The target is the minor capsid protein from Treponema, possibly just one domain of it: MKGIAKLVNSYLKKKLDLTIYNDVFADDKAGATDIICRYDPSEAAERRFIDGTRRVEEQLSFYCRSPDATQARDTLDDIIKTLDNHHILQIDDDRLICQCEAVTLPQFVDMSDSGKTTYTCTVKIIYRE

The binder is an 87-residue miniprotein, and its starting sequence is: MLIIKIKFKSAEIALKNGPFVIQFIIEEAVEKGELKPLKDLEEVIKDFKKFVKEAKDGEEKVLEEQPGLAIKAIRKGKDYYLIIIIN

This is the structural model for those sequences.
Amino acid sequence: MKGIAKLVNSYLKKKLDLTIYNDVFADDKAGATDIICRYDPSEAAERRFIDGTRRVEEQLSFYCRSPDATQARDTLDDIIKTLDNHHILQIDDDRLICQCEAVTLPQFVDMSDSGKTTYTCTVKIIYRE
Amino acid sequence: MLIIKIKFKSAEIALKNGPFVIQFIIEEAVEKGELKPLKDLEEVIKDFKKFVKEAKDGEEKVLEEQPGLAIKAIRKGKDYYLIIIIN
Repeated sequence: MKGIAKLVNSYLKKKLDLTIYNDVFADDKAGATDIICRYDPSEAAERRFIDGTRRVEEQLSFYCRSPDATQARDTLDDIIKTLDNHHILQIDDDRLICQCEAVTLPQFVDMSDSGKTTYTCTVKIIYRE
Repeated sequence: MLIIKIKFKSAEIALKNGPFVIQFIIEEAVEKGELKPLKDLEEVIKDFKKFVKEAKDGEEKVLEEQPGLAIKAIRKGKDYYLIIIIN
């Protein structure tokens, strides 16, 4: 299942009306709140299901940059509440993710030159490739 | 107590995803020490697939029942349900 982060981000757009970009923040528009999703580095061991598909475990980190630190934290908290504590998450009629849970809660990262604060959180997902 | 109840909107979807759900939930429970390794897991999966292919509307089948584990499949119209209970 290529692009699992894309699927998770689409699910979050549907559930929370959030627009999430991959990897890096784009232009730093004044007053804007921005969210990105990144894969964490992993050396996942390759386990397989009985049908020969791969059991893939990955971590996704979300970063929220905002002029309002409370908004950055609250946005990530909403993402966690939506994704945490699932043994099976049906993304749509045809696709599902196993075990979606929070690894870290919102944590401060830095403050940009423009004065925006960035927070991050991380979720673990397991899915079939 | 863990109760997993999944609805599949067609036989095709049930055959695609049901075996994966069965294996994942059972293996996770074993890894967490909540269930002893299940020696007949492949047979349970075969029985699920057979049920999806052959069951008539309204039919139910117990795929596994032992202390601490129950697995059941149900057909309702074009929908198929998979229920896994771990105590």

Everything here is computed: nobody has made or tested any of these binders, and the structures and binding effects alike are predictions.

### V to E at position 21

What happens when a small greasy side chain becomes an acid? The starting design is the current lead, and its V21 sits on helix 1, resting against the target's I88 and L96. This mutant swaps V to E at position 21.

The result is a large predicted loss, so the current lead stays. The model no longer places the binder reliably, which leaves no new contacts to read. A likely reason is that a charged E is costly to bury against two nonpolar residues.

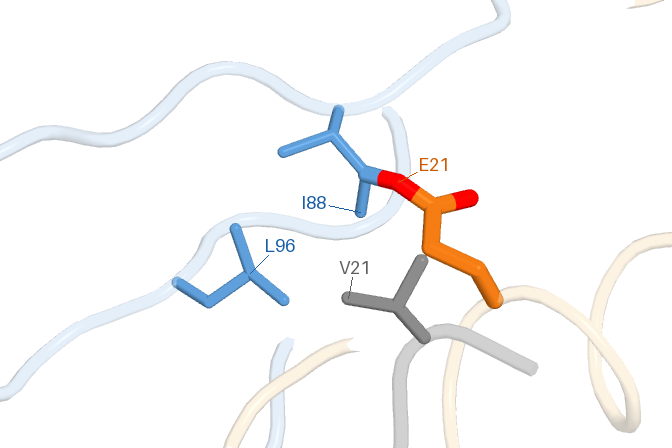
V to E at position 21, with the old side chain in gray, the new one in orange and the target's I88 and L96 in blue. Here and below, any dashes link polar atoms that lie close in one sampled model; the text goes by what most predictions agree on, which may be fewer bonds.

### N to R at position 17

Can a long, positive side chain stand in for a compact polar one? On helix 1, the binder's N17 hydrogen-bonds through its side chain to the backbone of the target's D94. It also bonds to R128 and touches L96. The swap is N to R at position 17.

A large predicted loss follows, and the lead is unchanged. The predicted complex is too uncertain to show what R17 touches. The bulkier R probably fits poorly where N was, and its positive charge would sit near that of R128.

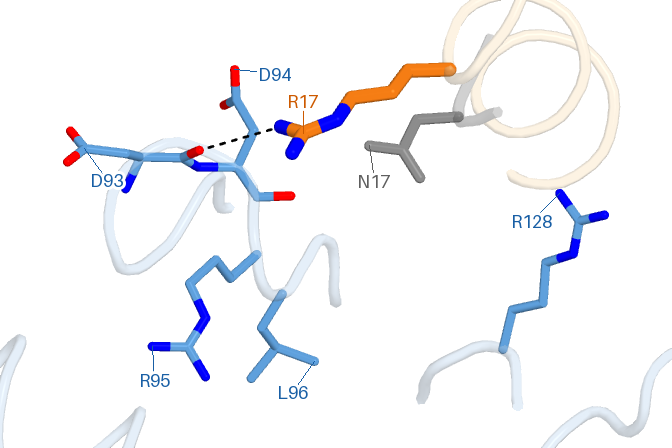
N to R at position 17, shown with the target's D93, D94, R95, L96 and R128.

### K to R at position 9

Does it matter which positive residue faces an acid? The binder's K9, in a loop, lies against the target's D93 and forms a salt bridge with it. This mutant swaps K to R at position 9.

There is no real predicted change, and the current lead is kept. R9 makes the same contact and the same salt bridge with D93. The simplest reading is that this spot needs a positive charge, which both residues supply.

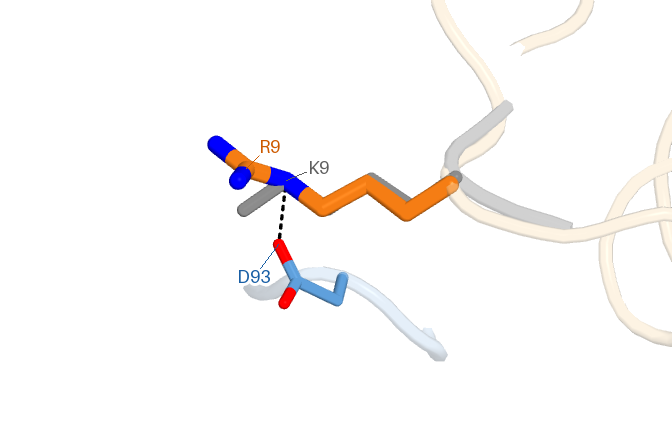
K to R at position 9, facing the target's D93.

### Q to Y at position 23

Would an aromatic ring do better beside the target's F49? Q23, on the binder's helix 1, packs against F49 and I50, and its side chain hydrogen-bonds to the backbone of I50. Here the swap is Q to Y at position 23.

The answer is a predicted loss, plain but not among the largest, and the lead stands. With the binder's placement now doubtful, Y23 has no contacts that can be trusted. The larger, rigid ring may not fit in the space that Q used while keeping the bond to I50.

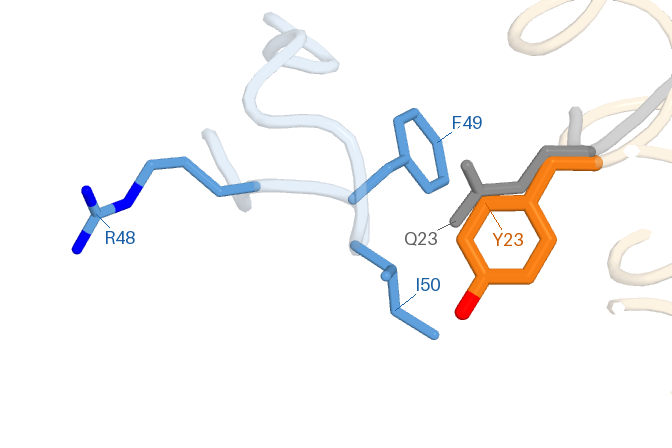
Q to Y at position 23, near the target's R48, F49 and I50.

### F to K at position 20

How does the centre of helix 1 take a positive charge? The binder's F20 covers four target residues: F49, L96, C98 and R128. The mutant carries K in place of F at position 20.

This brings a predicted loss, and the current lead goes on as before. The model cannot settle on a pose for the complex. K20 would probably be a poor partner for the nonpolar F49 and L96, and its charge would be repelled by R128.

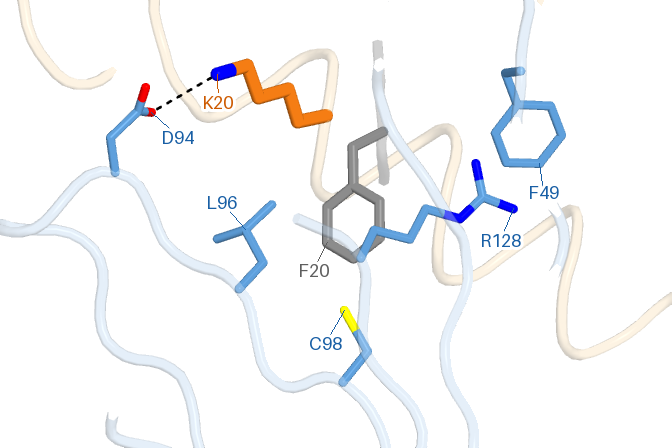
F to K at position 20, with the target's F49, D94, L96, C98 and R128.

### F to L at position 20

What if the same position stays greasy but gives up its ring? F20 still covers the target's F49, L96, C98 and R128 in the current lead. This time the swap is F to L at position 20.

It yields a large predicted gain, and this mutant becomes the current lead. L20 touches the same four target residues, while the binder's I13 newly reaches D93. Those contacts alone hardly explain so large an effect; perhaps the smaller side chain simply fits the site better.

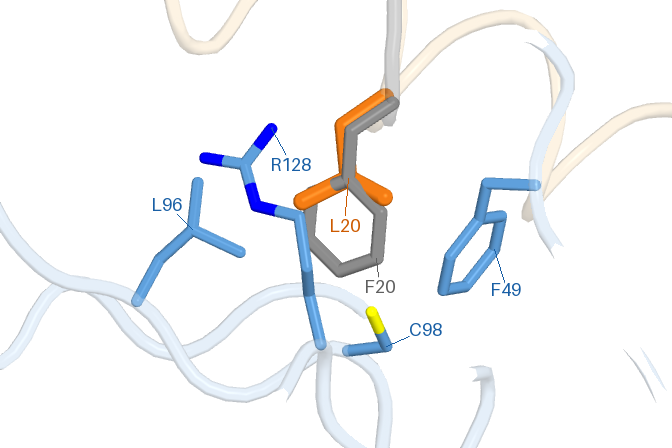
F to L at position 20, against the target's F49, L96, C98 and R128.

### I to A at position 4

How much does one side chain at the sheet's edge of the interface contribute? I4, on strand 1 of the binder, rests on the target's H87. The swap is I to A at position 4, made in the lead that carries L20.

A large predicted loss results, so that lead remains. A4 has no lasting contact with the target, and the disturbance spreads: K9 leaves D93, N17 loses its bond to the backbone of D94, and K16 crowds the like-charged R128. The small A probably leaves a gap that lets the binder shift.

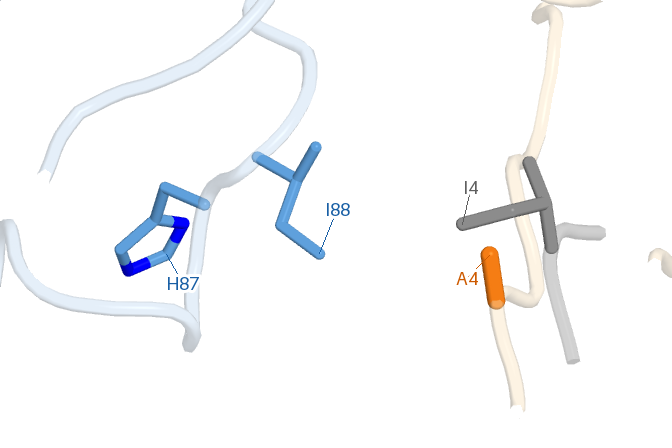
I to A at position 4, near the target's H87 and I88.

### K to L at position 16

Can a nonpolar side chain replace a charged one at the start of helix 1? The binder's K16 forms a salt bridge with the target's D94, and its backbone hydrogen-bonds to R128. This mutant swaps K to L at position 16.

The outcome is another large predicted loss, with no change of lead. L16 touches R128 but has nothing to offer D94. Contacts from K9 to D93, L20 to C98 and I25 to I88 also vanish. Losing the positive charge opposite an acid is the likeliest cause.

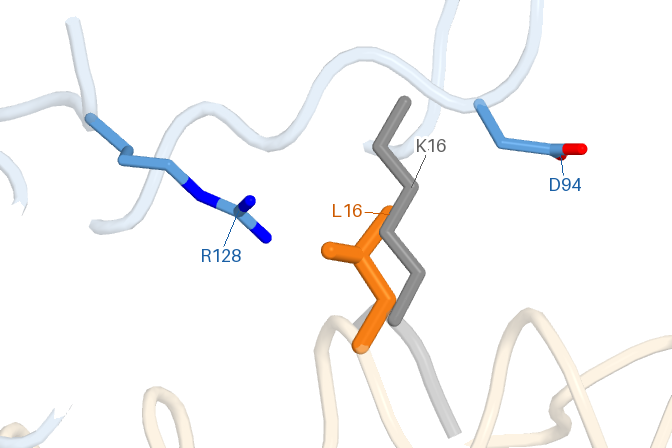
K to L at position 16, beside the target's D94 and R128.

### Q to K at position 23

What does a positive charge do where Q23 sits? In the current lead this helix 1 residue still packs on the target's F49 and I50 and bonds to the backbone of I50. The swap is Q to K at position 23.

It costs a large predicted loss, and the lead holds. No dependable pose emerges, so the fate of those contacts is unknown. Since the target's R47 and R48 are close by in this loop, repulsion between like charges is a reasonable suspect.

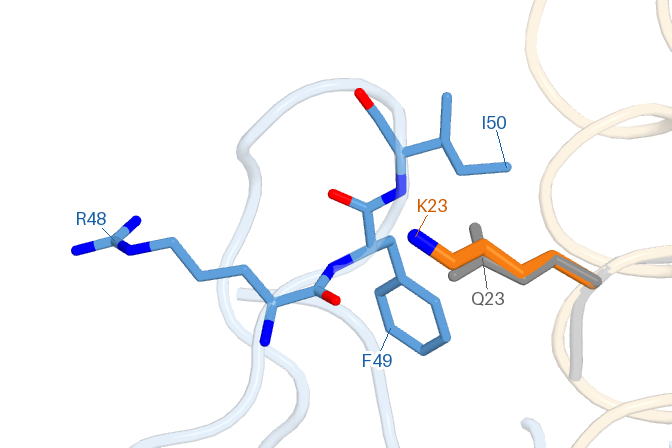
Q to K at position 23, laid onto the earlier design's pose, with the target's R48, F49 and I50.

### E to Q at position 31

Is the charge on E31 needed, or only its shape? E31 lies further along the binder's helix 1 and forms a salt bridge with the target's R47. The swap of E to Q at position 31 keeps nearly the same size but removes the charge.

The prediction is a large loss, leaving the current lead in place. The binder is no longer placed with any certainty. Because Q is so close to E in size, the missing negative charge opposite R47 is the natural explanation.

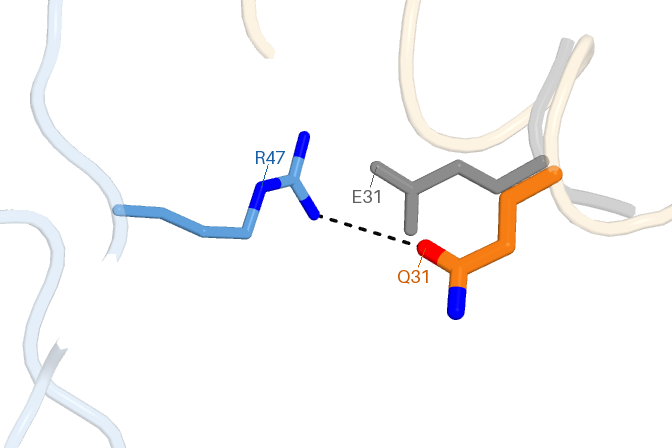
E to Q at position 31, facing the target's R47.

### E to A at position 42

Does a residue at the rim of the interface matter? E42, on the binder's helix 2, makes only slight contact with the target's I50. This mutant swaps E to A at position 42.

Again there is a large predicted loss, and the lead is retained. The pose becomes unreliable, so A42 tells us nothing about new contacts. So faint a touch on I50 does not account for an effect of this size, and the cause stays open.

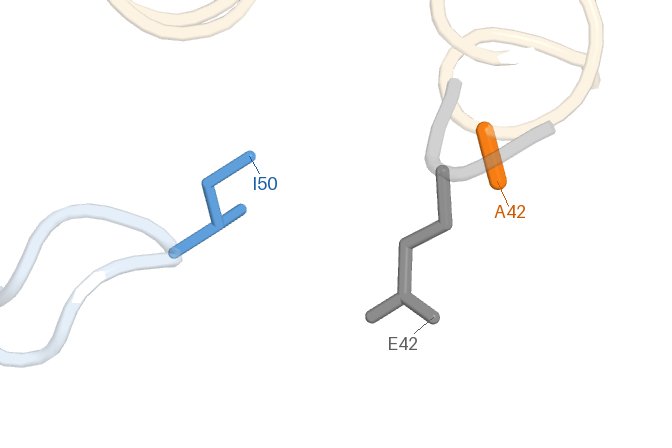
E to A at position 42, near the target's I50.

### Q to E at position 23

And what does a negative charge do at position 23? Q23 in the current lead has the contacts already described: F49, I50 and the backbone of I50. The swap is Q to E at position 23.

This gives a predicted gain, and the mutant becomes the current lead, now carrying both L20 and E23. E23 keeps every one of those contacts, although the binder's E27 gives up its salt bridge with the target's R47. The added negative charge probably suits a loop containing R47 and R48.

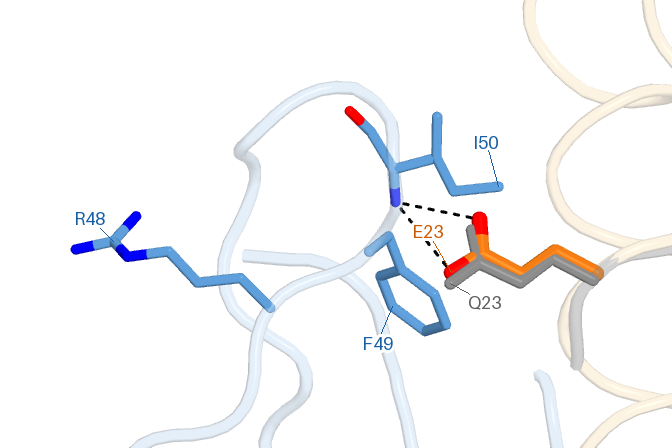
Q to E at position 23, with the target's R48, F49 and I50.

### R to K at position 75

Can a swap away from the target alter binding? R75, on the binder's strand 3, has no lasting contact with any target residue. The mutant has K instead of R at position 75.

Predicted binding stays about the same, and the lead is not replaced. K75 makes no steady contact either. That fits a swap that preserves the charge at a site outside the interface.

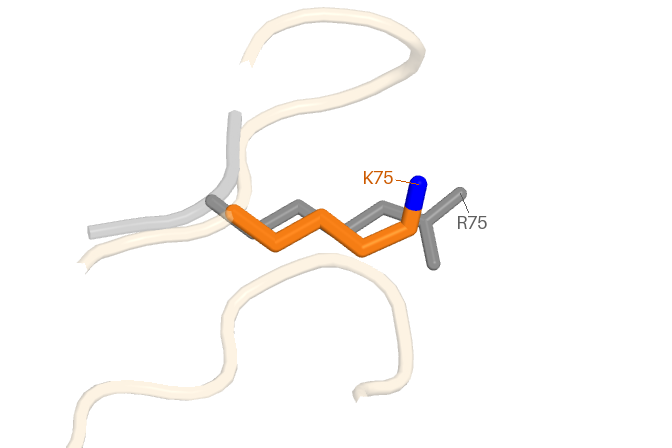
R to K at position 75, where no target residue is close enough to be drawn.

### E to D at position 27

Does E27 need its full length? In the current lead, this helix 1 residue only grazes the target's R47, its earlier salt bridge having gone. The swap is E to D at position 27.

Predicted binding neither gains nor loses noticeably, so the lead is unaltered. The shorter D27 has no steady contact with the target. With so little contact to begin with, there was probably little to lose.

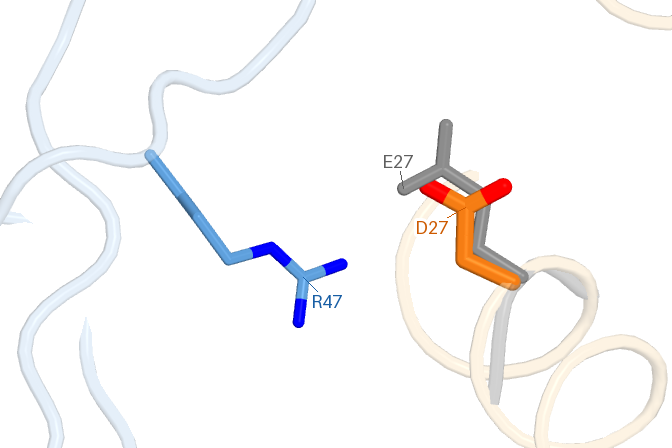
E to D at position 27, near the target's R47.

### E to D at position 23

Is any acid good enough at position 23? The lead's E23 packs on the target's F49 and I50, and its side chain bonds to the backbone of I50. This swap, E to D at position 23, keeps the charge and shortens the side chain.

The mutant suffers a large predicted loss, and E23 stays in the lead. The model gives no trustworthy pose. Charge is unchanged, so the shorter reach of D is the likely problem.

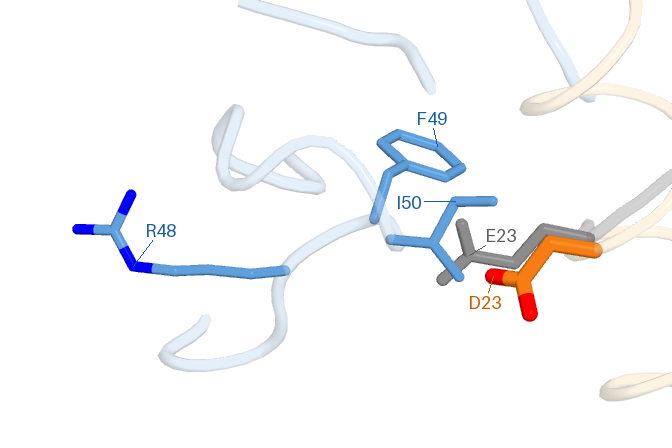
E to D at position 23, beside the target's R48, F49 and I50.

### F to D at position 24

What if the ring at position 24 gives way to an acid? The binder's F24, on helix 1, packs against the target's F49, C98, Q99 and I126. The swap is F to D at position 24.

A large predicted loss is the answer, and the current lead survives it. Where the binder would sit is unclear. D24 is small and charged, so it probably cannot replace the broad nonpolar surface that F offers to F49 and I126.

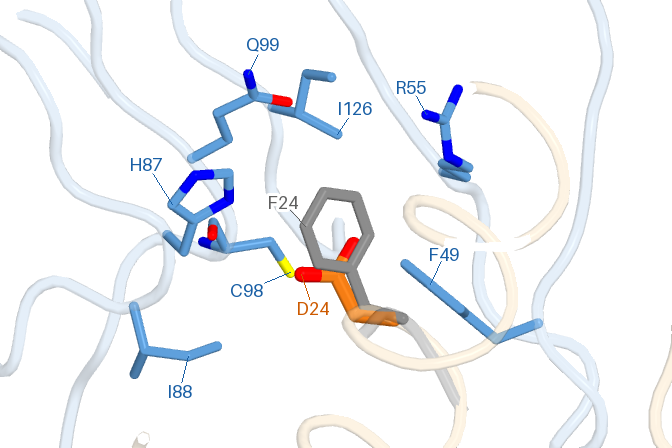
F to D at position 24, laid onto the earlier design's pose, with the target's F49, R55, H87, I88, C98, Q99 and I126.

### What this target wants from a binder

The overall best is the lead carrying L20 and E23, a large predicted gain over the starting design: MLIIKIKFKSAEIALKNGPLVIEFIIEEAVEKGELKPLKDLEEVIKDFKKFVKEAKDGEEKVLEEQPGLAIKAIRKGKDYYLIIIIN

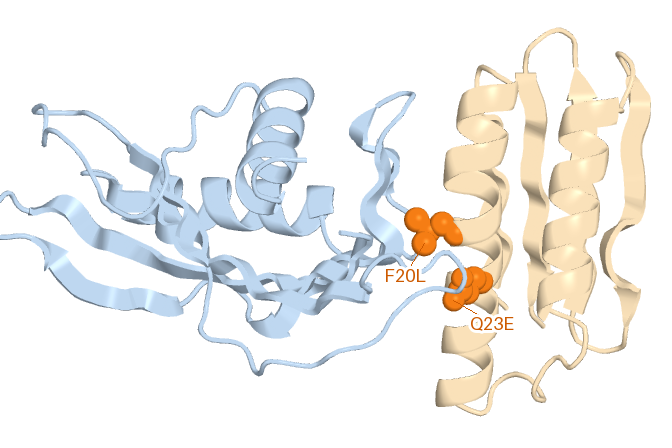
The whole final complex, with the target in pale blue, the binder in pale orange and the side chains that differ from the start as orange spheres.

The predictions favor a nonpolar face on helix 1. Position 20 prefers L to F and tolerates K poorly, while V21 and F24 should not become acids. On strand 1, I4 needs more bulk than A provides, even though its own contact is modest.

Around that face, charges should oppose the target's. K16 answers D94, and either K or R at position 9 can answer D93. E31 should keep its negative charge for R47. N17 does best as a compact polar residue; a long positive one is predicted to do badly there.

Position 23 is the most exacting. It favors E, which combines negative charge with enough length to hold F49 and I50; Q is acceptable, but D, K and Y all fare worse. E42 also looks worth keeping, for reasons the contacts don't reveal. Positions 27 and 75 tolerate the conservative swaps tried, so they seem less promising places to look for gains.